Side-chain changes in a minibinder against a PTS EIIA domain

The target was the PTS EIIA type-2 domain of the PTS system fructose-specific EIIABC component from Mycoplasma pneumoniae.

Target sequence: PLLSAELFFNWTAKDFKDKTSFLKQACRVLQDKNCIKEEQIALTALKEREAQITTGIMSKLALPHMQSATVLKPFVAVFKVNNVDWQSLDNQPVKLIFLIGVPKDQGNLHLEFISQFSKLMLQDEFANKVPNIRSFNGLINLIDSF

Starting binder sequence: HVTLAELQRFFRENSGFFRGMLWSPAVSMEEREELAVALFVVFDGPLTDEEKEEIARIIERGARKYLAAQ

Here is the predicted structure of the unmutated complex.
């Protein structure tokens, strides 16, 4: 539903100094894709959520997210990266980032994605494989096998 | 009963303790994942009173096990 091939980005050839540098480039691309209206509004919203507590909890994944008027329609953008420091609770850098945007009037739609995804992460096989997927089809096939 | 602000304060002010609890061998994998989900839910609320109380119970159980294993 929210996942799409058009919003799967392989950025493993890019180097990001930190979480903020990643988020700046991600917001620029999401504006170019018409997912958000204003990249600076999106960047501020994402940074404000991360400042509360990191969205990097386990398994080399991060789930940055926002509910903002700048989001045109609900989306999940997936970024495959080469070990970005997310100040994760397990002290490991992240390899896969699920950036979630929800319009202001869509309630807690992002929590539905996070909850369902967290249930998959309870399964050791899924948690071990998901940070190493290499393509959108690889991601979808992995999700569908569970 | 527990408030959302109190739960959020716990995570913000005790992130090191939470991390220790989360990765303690005394905490089962299932309990670990409940703690992880609780972190997201608390900051992305709103929550019902019962949901807030359940999250408090999840934290208390994990903390009790972690402290007992020290």
């Amino acid at each position: 539903p929210l996942l799409s091939a058009e919003l799967f980005f392989n950025w493993t050839a890019k180097d990001f100094k930190d979480k903020t540098s990643f988020l700046k480039q991600a917001c620029r691309v999401l504006q170019d894709k018409n997912c958000i209206k204003e990249e600076q509004i999106a960047l501020t919203a994402l940074k404000e959520r991360e400042a509360q507590i990191t969205t990097g909890i386990m398994s080399k994944l991060a789930l940055p997210h926002m509910q903002s008027a700048t989001v045109l329609k609900p989306f999940v953008a997936v970024f495959k990266v080469n070990n970005v420091d997310w100040q994760s609770l397990d002290n490991q850098p992240v390899k896969l980032i699920f950036l979630i945007g929800v319009p202001k009037d869509q309630g807690n739609l992002h929590l539905e994605f996070i909850s369902q995804f967290s249930k998959l992460m309870l399964q050791d096989e899924f948690a071990n494989k998901v940070p190493n997927i290499r393509s959108f089809n690889g991601l979808i096939n992995l999700i569908d096998s569970f | 009963h527990v408030t959302l602000a109190e739960l959020q304060r716990f995570f913000r002010e005790n992130s090191g303790f939470f991390r220790g609890m989360l990765w303690s061998p005394a905490v089962s994998m299932e309990e670990r994942e409940e703690l992880a989900v609780a972190l997201f839910v608390v900051f992305d609320g709103p929550l019902t009173d019962e949901e807030k109380e359940e999250i408090a119970r999840i934290i208390e159980r994990g903390a009790r096990k972690y402290l007992a294993a020290q």

All structures and outcomes described here were computed, and none was measured in the laboratory.

The first variant, Val37→His in binder helix 3, was predicted to be tolerated. Valine had only grazed the target's Ser118, so there was probably little to lose, although the histidine could not be placed reliably. A change had to bring an advantage to be kept, so the starting design stood.

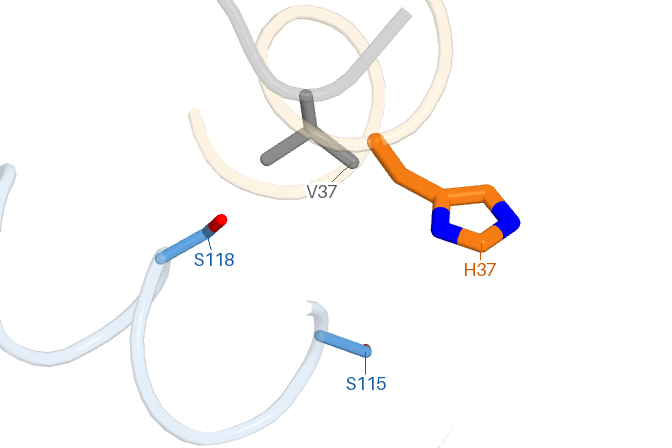
Val37→His near target Ser115 and Ser118, with the old side chain in gray, the new one in orange and target residues in blue. Dashes in these pictures mark polar contacts in a single prediction; the text follows the consensus of the predictions, so the two can differ.

Trp23→Arg, in helix 2, was predicted to be strongly advantageous. Both side chains lay against the target's Met58, but arginine added a salt bridge to its Asp124, suggesting that a long, positively tipped chain suited this mixed surface. Binder Arg12, Ser15 and Phe18 also gained contacts. This became the best design so far.

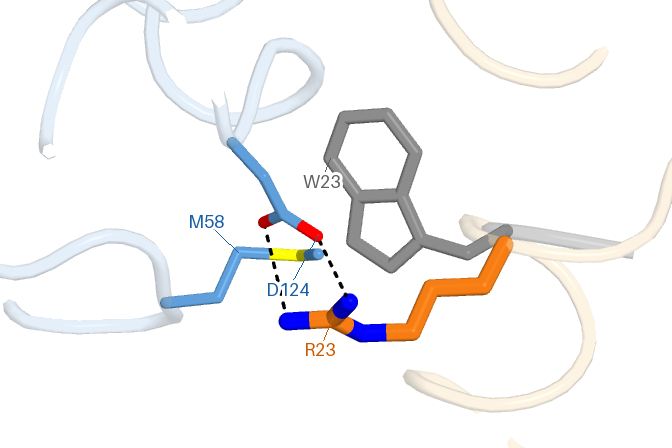
Trp23→Arg with target Met58 and Asp124, the old binder laid onto the new pose.

Phe11→Ile + Arg32→Ile was predicted to be severely damaging and was dropped. Phe11, in helix 1, had brushed target Ile53, while Arg32, in helix 3, had rested on target Leu122. Neither isoleucine could be modelled with confidence, leaving the cause and each change's share unclear.

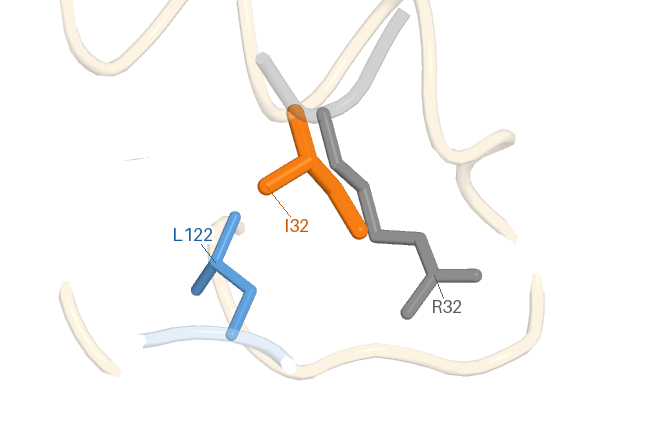
Arg32→Ile beside target Leu122.

For Phe40→Ser, in helix 3, the predicted effect was severely damaging. The ring had nestled among target Thr55, Ile57, Leu63, His65 and Ile114. Serine's placement was uncertain, but so small and polar a residue presumably could not fill this largely hydrophobic pocket. Phe40 stayed.

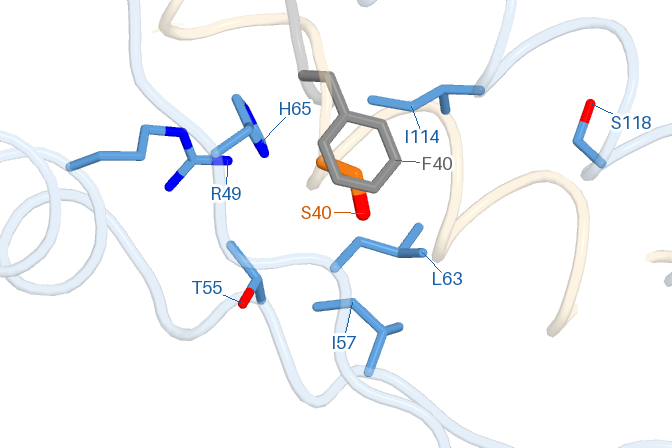
Phe40→Ser among target Arg49, Thr55, Ile57, Leu63, His65, Ile114 and Ser118.

In helix 1, Arg12→Ser was predicted to be highly damaging. Arginine had hydrogen-bonded to the backbone of target Gln52, whereas serine scarcely reached that residue or the adjacent Ile53. Binder Ser15, Phe18 and Arg19 lost contacts too, so Arg12, which was retained, may have helped seat the neighbouring helix.

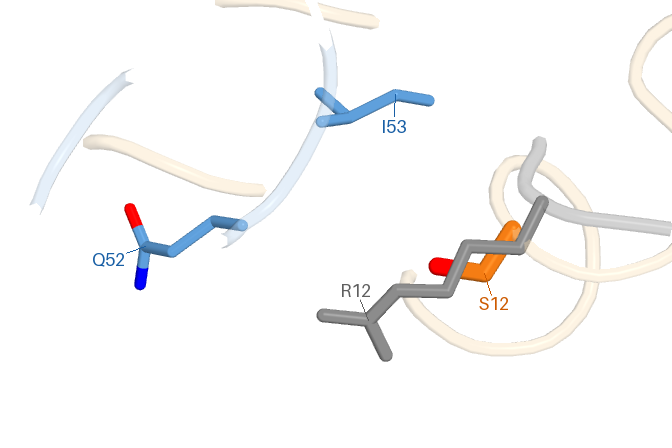
Arg12→Ser near target Gln52 and Ile53.

Arg23→Asn came out as damaging in the prediction and was discarded. The shorter, neutral side chain lost the salt bridge to target Asp124 and most of the contact with target Met58. Binder Ser15, Phe18 and Arg19 again lost contacts. Reach, charge or both may have mattered.

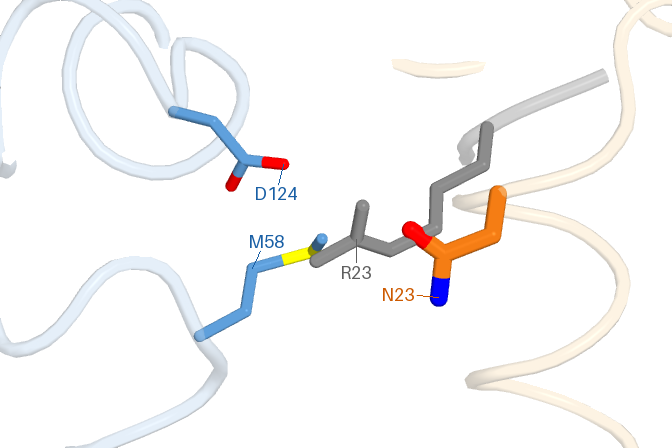
Arg23→Asn with target Met58 and Asp124.

Arg19→Leu + Met29→Glu was predicted to be advantageous and became the best design so far. In helix 2, Leu19 gave up a hydrogen bond to the backbone of target Leu89 but stayed against Leu89 and Asp90 and added the target's Ile57 and Met58. In helix 3, Met29 had leaned on target Leu122, while glutamate merely skimmed target Gln123. Binder Arg23 lost its salt bridge. Extra hydrophobic packing may have outweighed these losses, but neither change was tested alone.

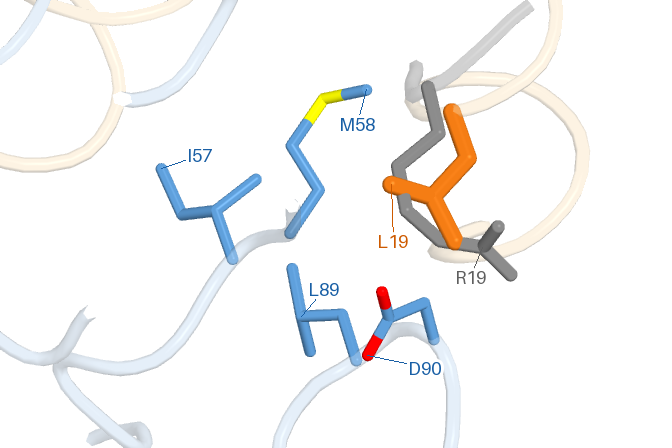
Arg19→Leu among target Ile57, Met58, Leu89 and Asp90.

The reversal Arg23→Trp was predicted to be severely damaging, so arginine stayed. Tryptophan kept target Met58 and added target Leu122, and binder Glu29 and Arg32 gained contacts, but binder Ser15 and Phe18 came away from the target's Ile57 and Leu89 patch. The Asp124 salt bridge was already absent, so its loss could not explain the result. The bulky ring may instead have shifted helix 2.

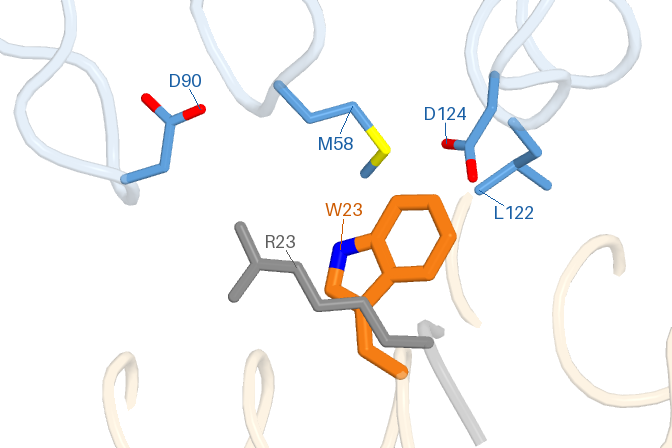
Arg23→Trp with target Met58, Asp90, Leu122 and Asp124.

Leu39→Tyr, in helix 3, was predicted to be slightly advantageous. Tyrosine preserved the packing against target Ile53 and Ile57, reached target Leu89 and hydrogen-bonded to the backbone of target Thr54. Binder Phe40 also gained target Met121. A ring with a polar tip apparently suited a hydrophobic patch edged by accessible backbone, and Tyr39 joined the best design so far.

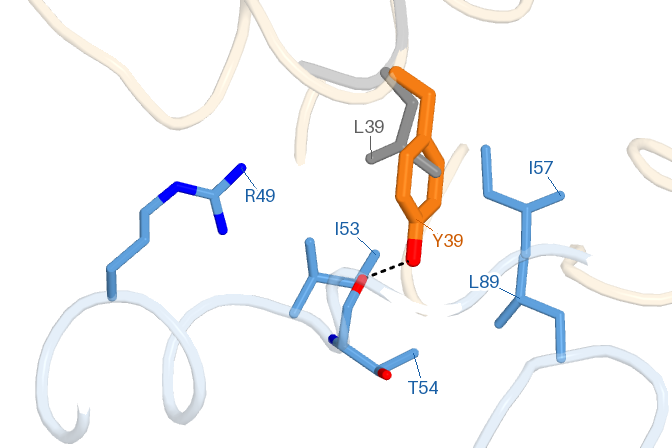
Leu39→Tyr among target Arg49, Ile53, Thr54, Ile57 and Leu89.

Glu13→Asn + Gly16→Ala, in helices 1 and 2, was tolerated in the prediction but not kept. Neither position engaged the target consistently, before or after. A salt bridge from binder Arg23 to target Asp90 and packing of binder Ala36 against target Leu122 appeared without net benefit.

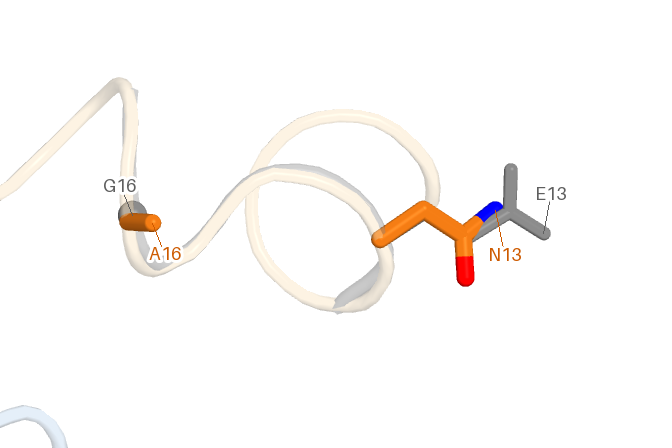
Glu13→Asn + Gly16→Ala, with no target residue close enough to be drawn.

Gln8→Lys, in helix 1, was predicted to be neutral and was set aside. Glutamine had made no lasting contact and lysine only brushed target Gln52, consistent with a position at the rim of the interface.

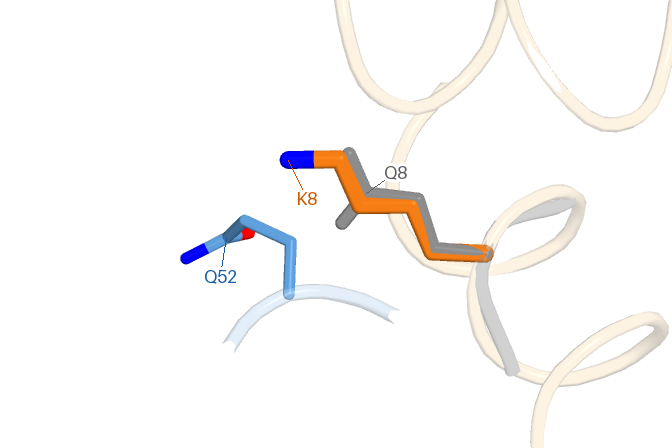
Gln8→Lys near target Gln52.

In helix 3, Ala36→Ile was predicted to be tolerated, without advantage. Alanine had hardly reached target Ser118 and Leu122, whereas isoleucine pressed on both and on the target's Ile57 and Met121. However, binder Glu33 lost target Leu122 and binder Phe40 lost target Met121. The larger residue seemed mainly to redistribute packing, and Ala36 stayed.

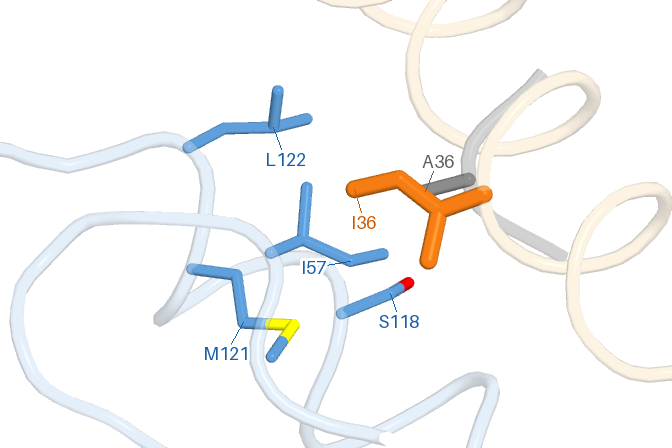
Ala36→Ile among target Ile57, Ser118, Met121 and Leu122.

Val41→Met, further along helix 3, was predicted to be tolerated. Either side chain lay against target Leu111, while binder Phe40 lost target Met121. Extra length offered no evident benefit, so valine remained.

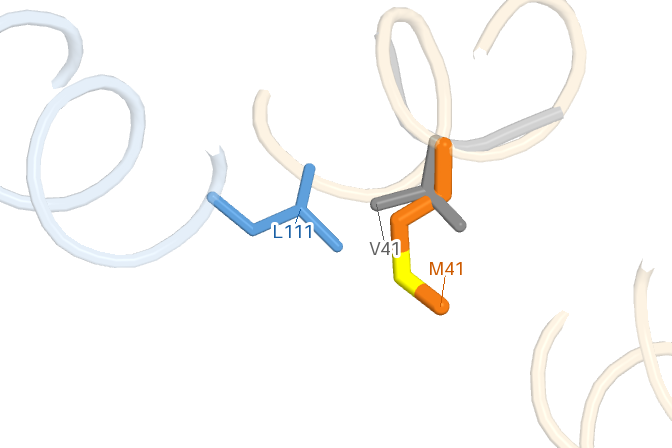
Val41→Met beside target Leu111.

The helix 3 pair Val37→Ser + Phe43→Ala was predicted to be damaging and was rejected. Ser37 lost valine's contact with target Ser115, and Ala43 kept target Ile53 but lost target Gln52. Despite some gains elsewhere, binder Arg12 lost a hydrogen bond to that glutamine and binder Phe40 left target His65. Removal of the ring was a plausible cause, though the pair did not isolate it.

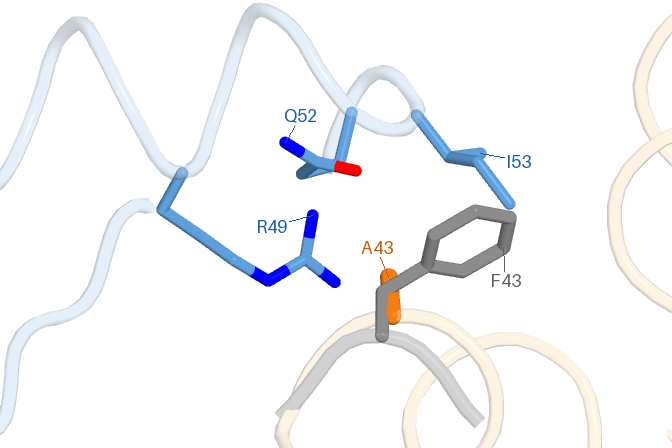
Phe43→Ala with target Arg49, Gln52 and Ile53.

With Glu29→Tyr + Val37→Gln, the predicted effect was neutral, and neither change was kept. Tyr29 lost glutamate's faint contact with target Gln123. Gln37 stayed against target Ser115 and added a hydrogen bond to it, which may simply have replaced one to water.

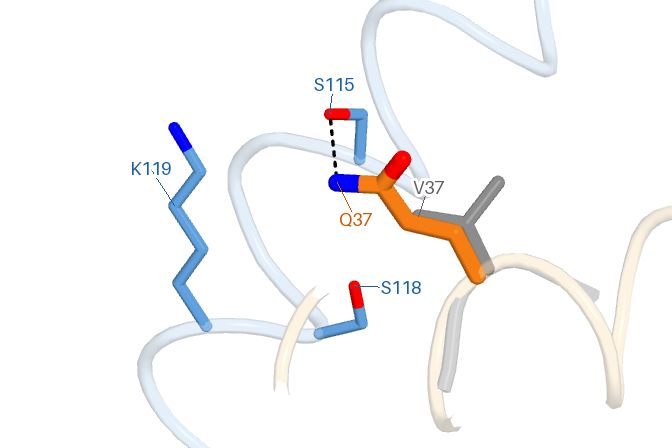
Val37→Gln near target Ser115, Ser118 and Lys119.

Glu33→Val, in helix 3, was predicted to be tolerated but was not adopted. Both residues rested against target Lys119 and Leu122, suggesting that the negative charge contributed little despite the nearby lysine.

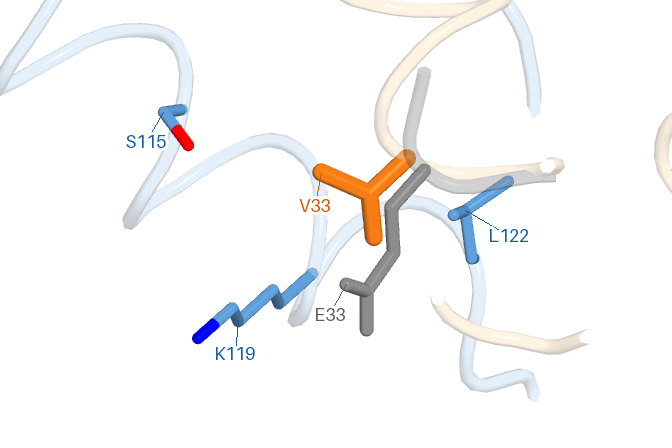
Glu33→Val with target Ser115, Lys119 and Leu122.

Leu19→Phe + Val37→Ser was tolerated in the prediction, leaving the best design so far unchanged. Phe19 held target Met58 and Asp90 but lost target Leu89, and Ser37 only skimmed target Ser115 and Ser118. Binder Arg23 regained its salt bridge to target Asp124, perhaps compensating. Tolerance of Ser37 here pointed toward Phe43→Ala as the source of the earlier damage.

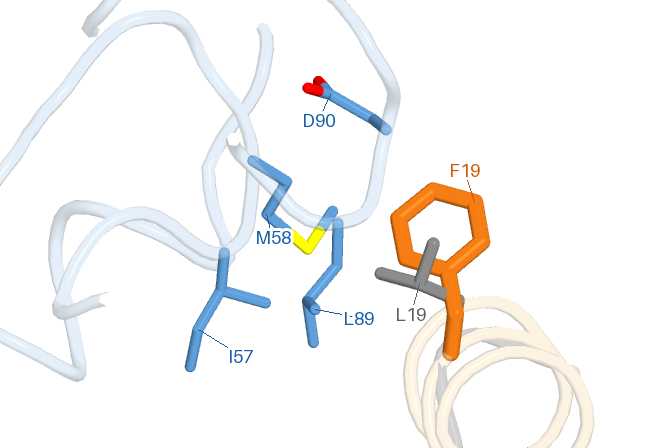
Leu19→Phe among target Ile57, Met58, Leu89 and Asp90.

Combined, Ala36→Ile + Val41→Met was predicted to be neutral, as each change had been alone. Ile36 packed against target Ile57, Ser118 and Leu122, and Met41 kept target Leu111. Binder Glu29, Arg32 and Asp44 gained contacts while Leu19 and Phe40 lost some, apparently an even trade. The pair was not kept.

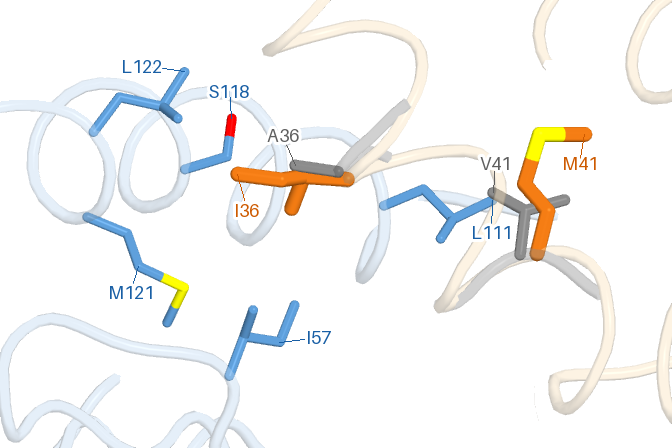
Ala36→Ile + Val41→Met with target Ile57, Leu111, Ser118, Met121 and Leu122.

The best design overall carried Arg19→Leu + Trp23→Arg + Met29→Glu + Leu39→Tyr. Together these changes were predicted to be strongly advantageous relative to the start, and the interface was modelled with confidence.

Final binder sequence: HVTLAELQRFFRENSGFFLGMLRSPAVSEEEREELAVAYFVVFDGPLTDEEKEEIARIIERGARKYLAAQ

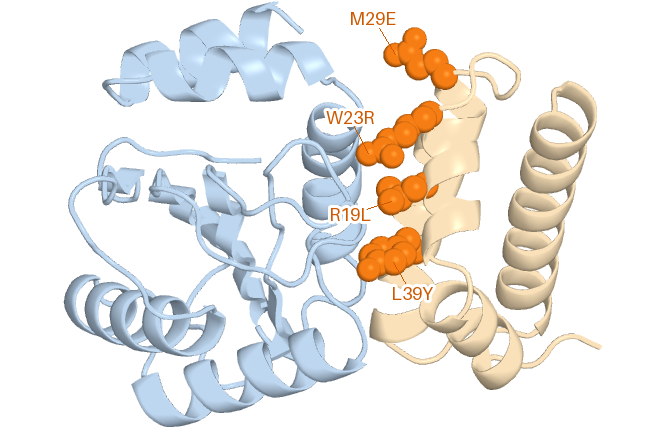
The final complex, with the target in pale blue, the binder in pale orange and side chains that differ from the start as orange spheres.

For this target, the predictions favored an aromatic centre on binder helix 3. Phe40 filled the pocket around target Ile57, Leu63 and Ile114, Tyr39 added a backbone hydrogen bond for a slight gain, and Phe43 probably helped by covering target Gln52 and Ile53. Beside them, binder Asp44 paired with target Arg49 and His65, although it was never varied.

Around that centre, the predictions favored arginine at binder position 12, reaching the backbone of target Gln52, and at position 23, lying on target Met58 near acidic residues. A hydrophobic residue appeared to suit binder position 19, though it was tested only in paired changes. The substitutions tried at binder positions 8, 13, 16, 33, 36, 37 and 41 offered no predicted gain, even when they added contacts. The changes to avoid were serine at 12 or 40, tryptophan or asparagine at 23, isoleucines at 11 and 32 together, and probably alanine at 43.